Side-chain swaps in a minibinder for the SAC3B PCI domain

The starting design is a 63-residue helical minibinder that lays its first two helices against the PCI domain of Arabidopsis thaliana SAC3 family protein B. All structures and binding changes described here are computational predictions, not experimental observations.

Target sequence: NIEQMNKTSVELFQMYDDHRKKGITVPTEKEFRGYYALLKLDKHPGYKVEPSELSLDLANMTPEIRQTSEVLFARNVARACRTGNFIAFFRLARKASYLQACLMHAHFSKLRTQALASLHSGLQINQGLPVSDMSNWIGMEEEDIEALLEYHGFSIKVFEEPYMVKNDLFLHADKDYKTKCSKLVHMKK

Starting binder sequence: SDDDEDEIILFILNLRGKANSGGSPDELEELIDEFIEDADDDEDAEELRDEAEAFIRRIRRRS

Here is the predicted structure of the unmutated complex.
């Protein structure tokens, strides 16, 4: 339950603040600050992180912690989610450490639904996208992306290779297609 | 590369899709800024940036 994890994280962050008042920086703070930011991504539909919560978390960090690769990574992921930039989101997932990717994995299905809904609206009737490229763009290489595409109402048309083609309706906009595991994440072990 | 051109096309499709779905001009501008930060200084990317910004100006006039 993310609410219970938030409560535990507040107690941990209070400990970091208490040590900082004594001139002590806990060596693991940068990692846990980063992980916590990744855990907060889905507070509301559409991944709108409340500005006060994110701003408060950042304000409670020193400039040195805010500038670490762990915290910058989490901020970049949060921005990609907020803007619906699935291209950046999955590129970040490829660069992620195993634990970072595991934390991002909880959001893959929703990001995929949002990406496909946006692309359905943006595509023209006679415009298709190669399925192999789509697999890369939404992090489903070596996974059954065609099942996902068909679930949401796209057709697969095979010419020299499979292409994703839109139909009149985007299906299941409010119900994500669930997958069991991610090859992208598991490859990082 | 071919991947860069395909990615620009995908970005434009995503931008169009979000605008069609009621994305605010501020949200669309942030998406464009994100793309620009990730892009190389390719002239083709800059031209598409100009088109994306013109698209945003049309959206702001309608709101």
């Amino acid at each position: 339950n993310i609410e219970q994890m938030n409560k535990t994280s507040v107690e941990l962050f209070q400990m970091y603040d208490d040590h900082r008042k004594k001139g002590i920086t806990v060596p693991t703070e940068k990692e846990f600050r980063g992980y916590y930011a990744l855990l907060k991504l889905d507070k509301h539909p559409g991944y709108k992180v409340e500005p006060s919560e994110l701003s408060l978390d950042l304000a409670n960090m020193t400039p040195e912690i805010r500038q670490t690769s762990e915290v910058l990574f989490a901020r970049n992921v949060a921005r990609a989610c907020r803007t619906g930039n699935f291209i950046a989101f999955f590129r970040l997932a490829r660069k992620a450490s195993y634990l970072q990717a595991c934390l991002m994995h909880a959001h893959f299905s929703k990001l995929r639904t949002q990406a496909l809904a946006s692309l359905h609206s943006g595509l023209q009737i006679n415009q298709g996208l190669p399925v192999s490229d789509m697999s890369n763009w939404i992090g489903m290489e070596e996974e059954d992306i065609e099942a996902l595409l068909e679930y949401h109402g796209f057709s697969i048309k095979v010419f020299e290779e499979p292409y994703m083609v839109k139909n009149d309706l985007f299906l299941h906009a409010d119900k994500d297609y669930k997958t069991k595991c991610s090859k992208l994440v598991h490859m990082k072990k | 590369s071919d991947d860069d051109e395909d990615e620009i096309i995908l970005f434009i499709l995503n931008l169009r899709g979000k605008a069609n779905s009621g994305g605010s001009p501020d949200e669309l501008e942030e998406l464009i800024d994100e793309f620009i930060e990730d892009a190389d200084d390719d002239e083709d990317a800059e031209e598409l940036r100009d088109e994306a910004e013109a698209f945003i100006r049309r959206i702001r006039r309608r709101s």

On binder helix 1, L10 rests against the target's hydrophobic F86, I87, L119 and W137, while N14, R16, K18 and N20 form hydrogen bonds to the target stretch from S118 to G122. Helix 2 presents acidic side chains to the target's K48, R79, R82 and R91. Each mutant is made from and compared with the reference, meaning the best design so far, which at first is this one.

1. What happens with the swaps D6V and E34N? Predicted affinity is lower, and the reference stays. V6 removes a negative charge beside the target's D133 and touches that residue in place of W137. N34 still hydrogen-bonds to target T83 and N85, but lacks the glutamate's salt bridge to R79 and its bond to the A80 backbone. Binder N20 also loses a hydrogen bond to target S121. These polar losses may outweigh any relief of repulsion, though the swaps are not tested separately.

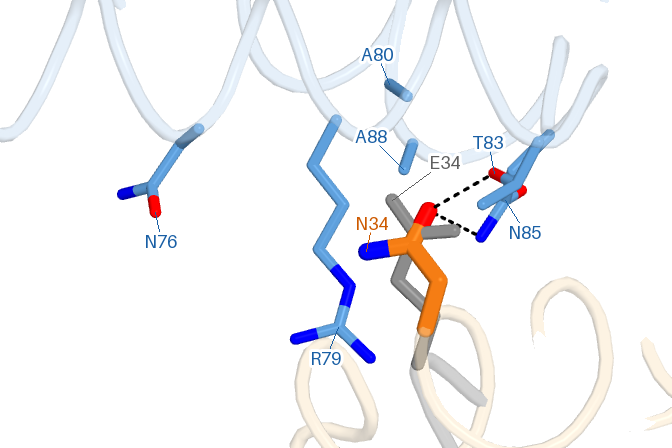
E34N near target R79, A80, T83 and N85, with the old side chain gray, the new one orange and target residues blue. Each close-up shows one of several predicted models, with close polar atoms joined by dashes; the text follows the consensus of the predictions, so the two can differ.

2. How does the binder fare with E7K and L10M? It is predicted to bind far worse, and both swaps are dropped. The mutant cannot be placed reliably on the target, so only the old contacts offer clues. Binder E7 pairs with target R91, which a lysine would probably repel. Methionine may also fit the hydrophobic patch around position 10 differently from leucine.

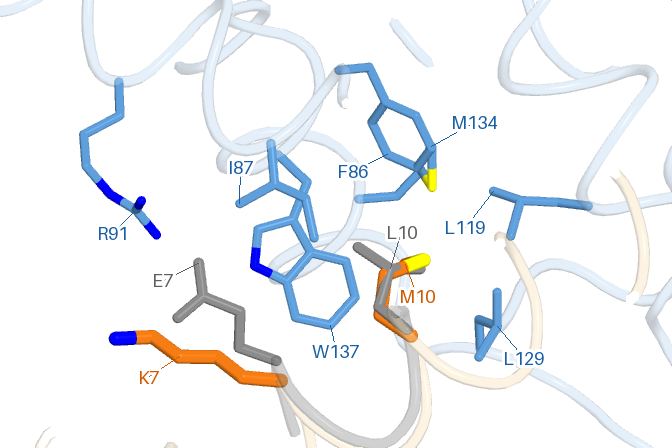
L10M and E7K beside target F86, I87, R91, L119 and W137.

3. What does N14H do on its own? The modelled interface deteriorates, so asparagine stays. Histidine still touches target F86 and hydrogen-bonds to S118, but the bond to the G84 backbone disappears, as do those from the binder backbone at positions 14 and 18 to S118. A new contact between binder F11 and target I87 does not compensate. The ring seems unable to reproduce the geometry of the small amide.

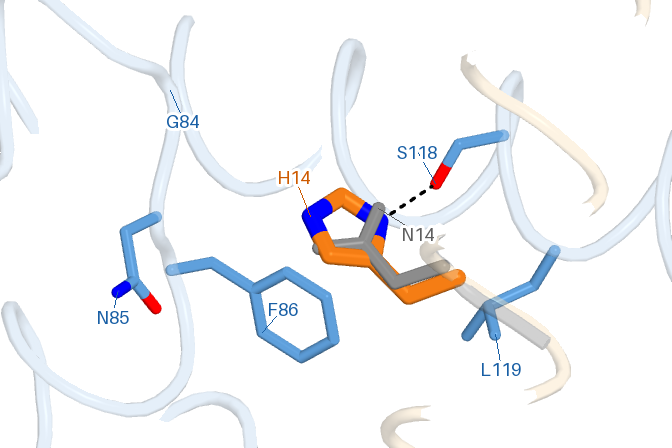
N14H among target G84, F86 and S118.

4. What follows from combining L10Q with E34R? Predicted affinity is far lower, leaving the reference unchanged. No dependable bound arrangement emerges. Glutamine brings a polar group to the target's hydrophobic patch, and arginine puts a positive charge where E34 paired with target R79. Either mismatch could account for the loss.

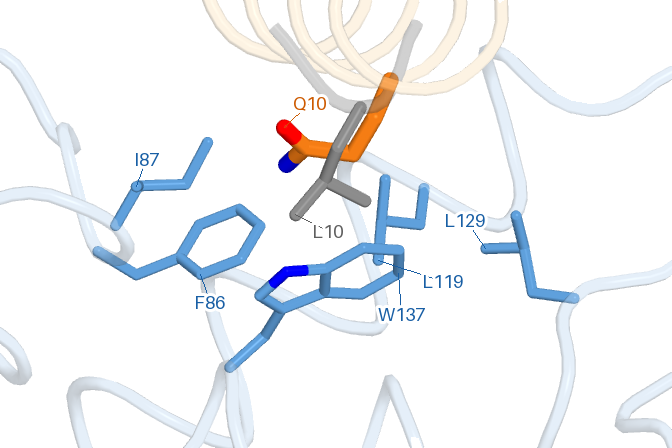
L10Q, laid onto the reference pose, with target F86, I87, L119 and W137.

5. Where do R16E and L31W leave the design? The modelled interface deteriorates sharply, and neither swap is kept. In the reference, R16 hydrogen-bonds to the backbone of target G122, and L31 lies against target T83 and N85. Glutamate cannot donate a hydrogen bond as arginine does, and tryptophan may be too bulky for the leucine's space. With the mutant's position uncertain, both explanations remain inferences.

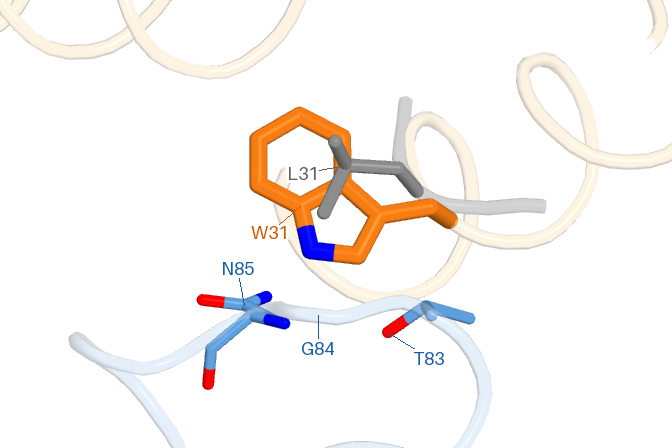
L31W, superimposed on the reference pose, beside target T83, G84 and N85.

6. What is the effect of L13W together with E37Y? This mutant is predicted to bind much worse and is set aside. Binder L13 normally nestles against target L123, Q127 and L129, where a large indole might not fit. Tyrosine, meanwhile, cannot keep the salt bridge from E37 to target R79. The model finds no convincing placement that would show which matters more.

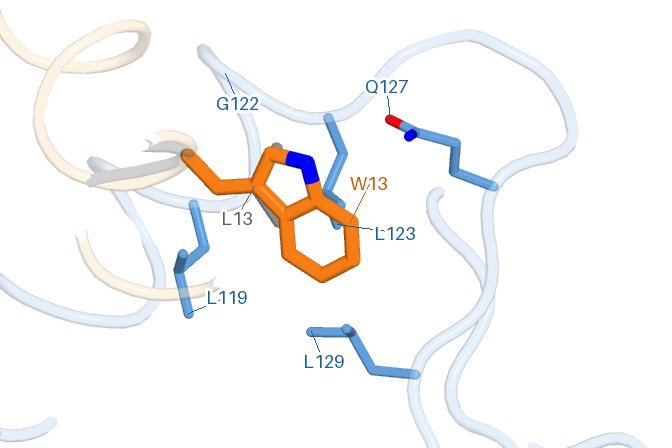
L13W next to target L123, Q127 and L129.

7. How do E7D and E34I compare with the reference? Predicted affinity is much lower, so both glutamates remain. The bound geometry is unresolved, but the chemistry suggests possible costs. Aspartate keeps the charge at position 7 with less reach toward target R91. An isoleucine side chain can make none of the polar links from E34 to target R79, A80, T83 and N85.

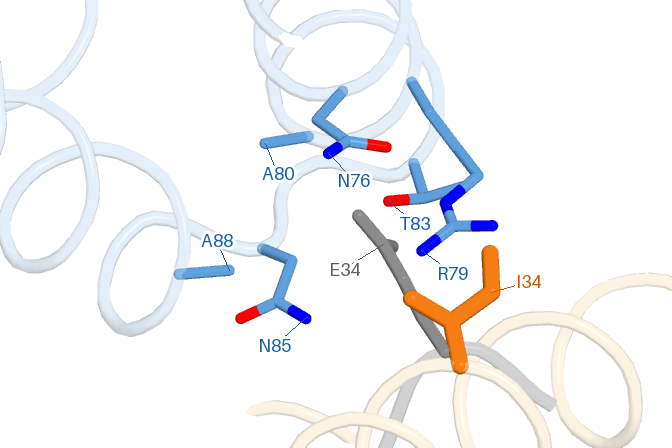
E34I with target R79, A80, T83 and N85.

8. What comes of K18L paired with L31Q? The modelled interface deteriorates severely, and the reference holds. Before the swaps, binder K18 leans on target G84 and bonds through its backbone to S118, while L31 covers target T83 and N85. Afterward the binder has no well-defined seat. Glutamine may be a poor substitute for leucine's nonpolar packing, but this pair alone cannot assign the blame.

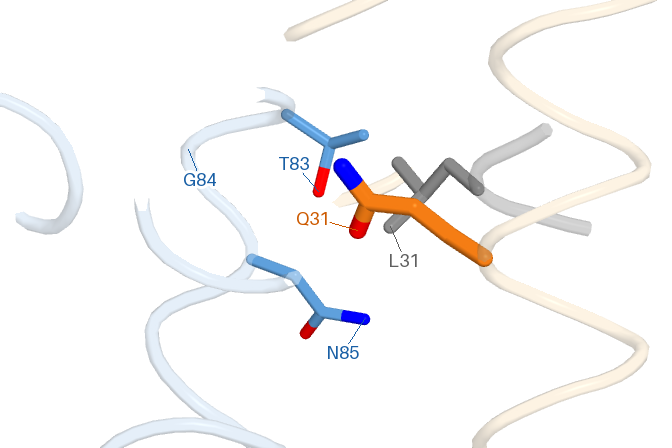
L31Q alongside target T83, G84 and N85.

9. How does the design respond to L10G and E34Q? Predicted affinity is about the same, and the reference is retained. G10 only grazes target I87, L119 and W137. Q34 keeps the hydrogen bonds to target T83 and N85 without the R79 salt bridge or the A80 bond. Contacts alone do not explain why these losses cost so little. The leucine may be dispensable, or the swaps may offset each other.

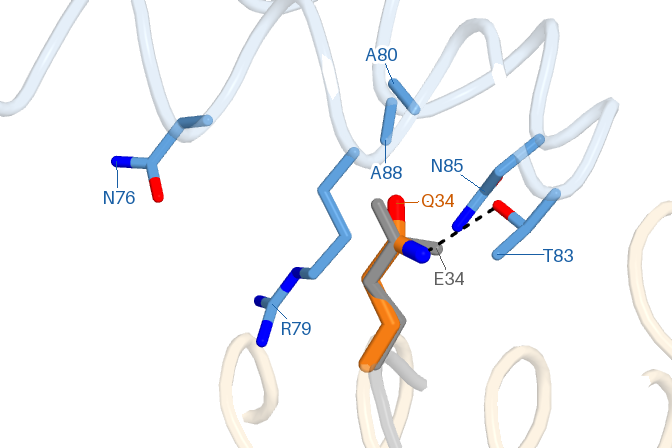
E34Q near target R79, A80, T83 and N85.

10. What do E34K and D38E do together? The mutant is predicted to bind far worse and is discarded. Its placement is too uncertain to read contacts from. Lysine, like arginine earlier, would confront target R79 with a like charge. The longer side chain at position 38 could also disturb the salt bridge to target R91, so charge reversal is a plausible cause without being an isolated one.

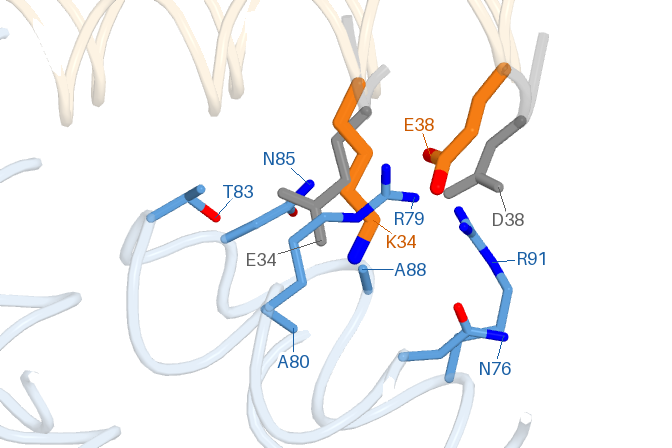
E34K and D38E, laid onto the reference pose, with target R79, T83, N85 and R91.

11. What results from L13I with D42E? The modelled interface improves, and this mutant becomes the reference. I13 preserves the leucine's contacts with target L123, Q127 and L129 and adds L119 and G122. Position 42, on binder helix 3, makes no lasting contact with the target as either residue. Branching nearer the backbone therefore seems to suit position 13, although a contribution from D42E cannot be excluded.

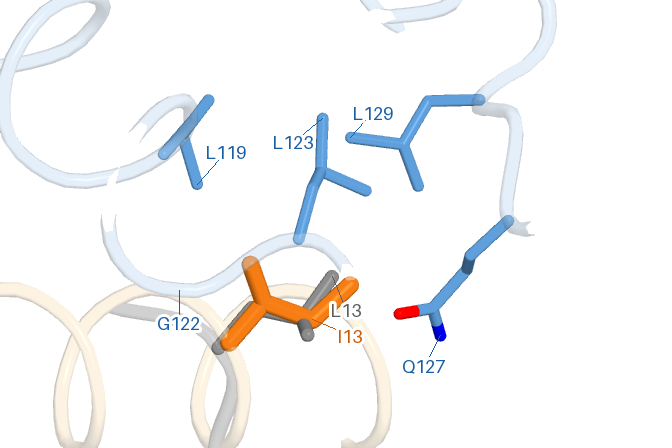
L13I among target L119, G122, L123, Q127 and L129.

12. How does K18L behave by itself? Predicted affinity is essentially unchanged, so lysine stays. In the current reference, K18 touches target G84 and S118. L18 gives up G84 but lies against S118 and hydrogen-bonds to it through the binder backbone, which needs no particular side chain. This tolerance points to L31Q as the likelier problem in mutant 8, though the reference has since changed.

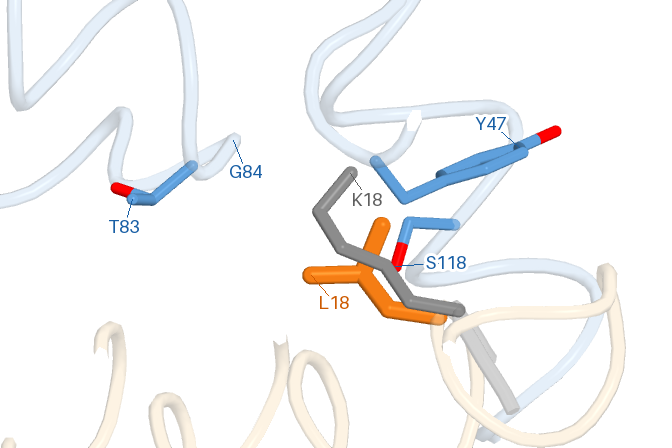
K18L beside target Y47, T83, G84 and S118.

13. What does the single swap D33R bring? The design is predicted to bind worse, and aspartate is kept. D33 only brushes target R79, and R33 has no consistent partner, so direct contacts explain little. Longer-range electrostatics may be responsible, since the swap makes helix 2 less negative opposite a positively charged surface.

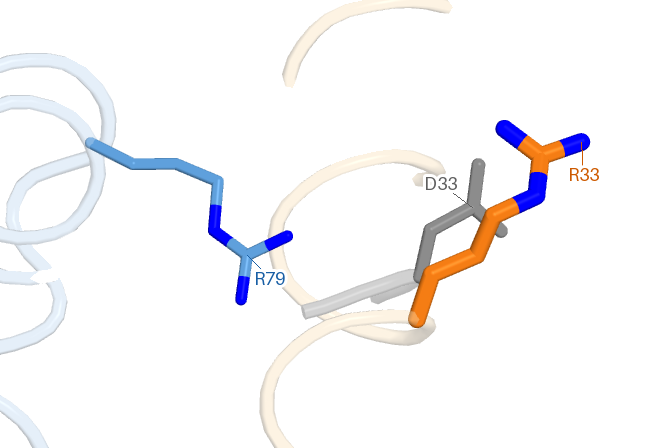
D33R and target R79.

14. What happens when I13V accompanies L31V? Predicted affinity is far lower, and neither valine is carried forward. Each swap shortens a packing side chain, I13 against the target's L119 and neighbouring loop, and L31 against its T83 and N85. The model no longer settles on a trustworthy complex. Valine may be too short at one site or both.

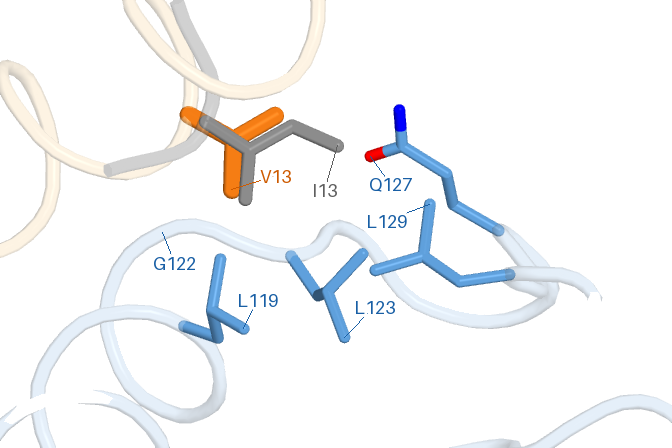
I13V with target L119, G122, L123, Q127 and L129.

15. What is the consequence of L10A alone? Predicted affinity is higher, making this the new reference. L10 touches target F86, I87, L119, L129 and W137, whereas A10 retains only W137, so added contact cannot explain the gain. Alanine favors helices, and its small size may let helix 1 sit with less strain. That reading fits the tolerated mutant containing glycine and the poor ones containing methionine or glutamine, though each carried another swap.

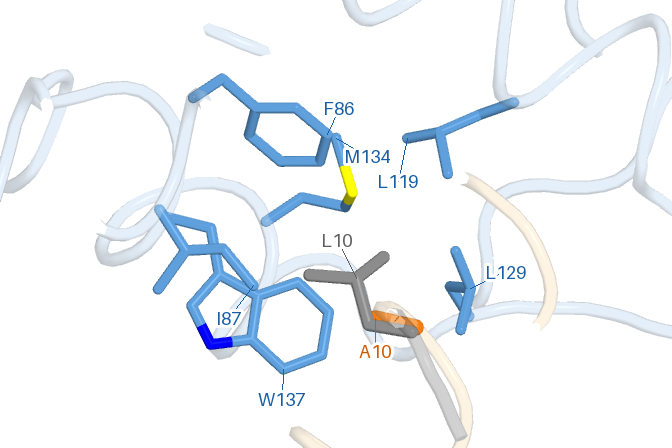
L10A facing target F86, I87, L119, L129 and W137.

16. How does the design do with D6V and A39M? It is predicted to bind better, and both swaps are kept. V6 removes the like-charge pairing with target D133 and packs against P130, D133 and W137. Position 39, in a binder loop, has no persistent target contact before or after, so valine is the likelier contributor, though it is not isolated. Its presence in mutant 1 suggests that E34N caused that loss, or that valine's effect depends on neighbours such as A10.

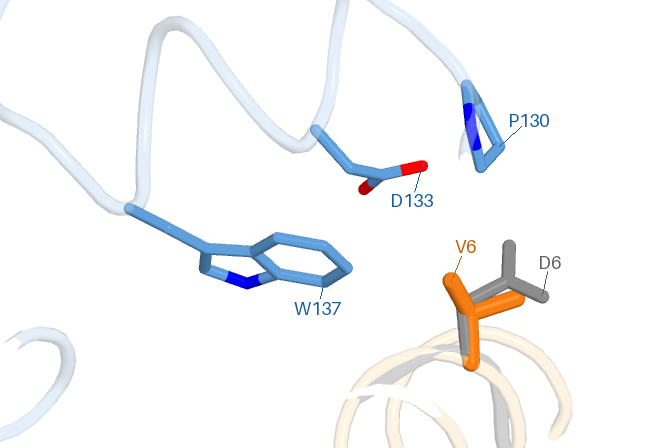
D6V against target P130, D133 and W137.

The best design overall is mutant 16, which carries D6V, L10A, L13I, A39M and D42E. It is predicted to bind far better than the starting design, and its interface is modelled with confidence.

Final binder sequence: SDDDEVEIIAFIINLRGKANSGGSPDELEELIDEFIEDMDDEEDAEELRDEAEAFIRRIRRRS

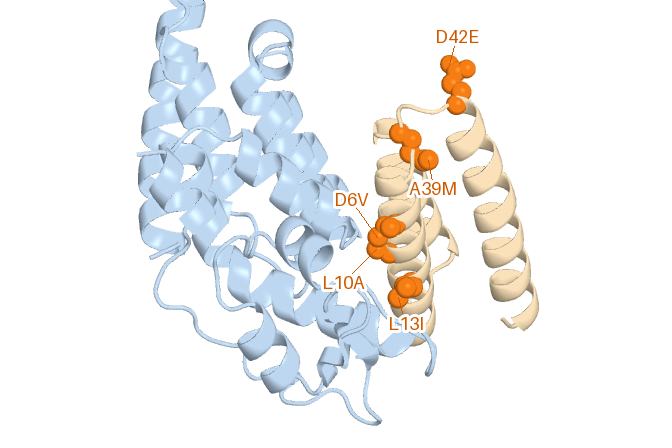
The whole final complex, with the target pale blue, the binder pale orange and side chains that differ from the start as orange spheres.

On binder helix 1, the predictions favor nonpolar side chains of well-matched size. These are valine at position 6 beside target P130, D133 and W137, alanine at 10 against W137, and isoleucine at 13 between L119 and the loop bearing L123 and L129. Only the alanine's benefit is established by a single swap. Asparagine is preferred to histidine at 14, where it links target G84 and S118. The best model also keeps E7 paired with target R91, and R16 and N20 hydrogen-bonded to target G122 and S121, respectively. Position 18 accepts lysine or leucine.

On helix 2, the predictions favor an acidic face around L31, which packs against target T83 and N85. Binder E27, E30 and E37 form salt bridges with target K48, R82 and R79, respectively. E34 hydrogen-bonds to target T83 and the A80 backbone. Its salt bridge to R79 is absent from the final model, so its reach and polarity may matter as much as its charge.

The predictions argue against positive charge at position 33 and, less directly, at 7 and 34. Paired swaps also counsel caution with tryptophan or valine at 13 and 31, glutamine at 31, long side chains at 10, and shorter or nonpolar ones at 34. In these models, suitable shape and charge appear to count for more than the sheer amount of contact.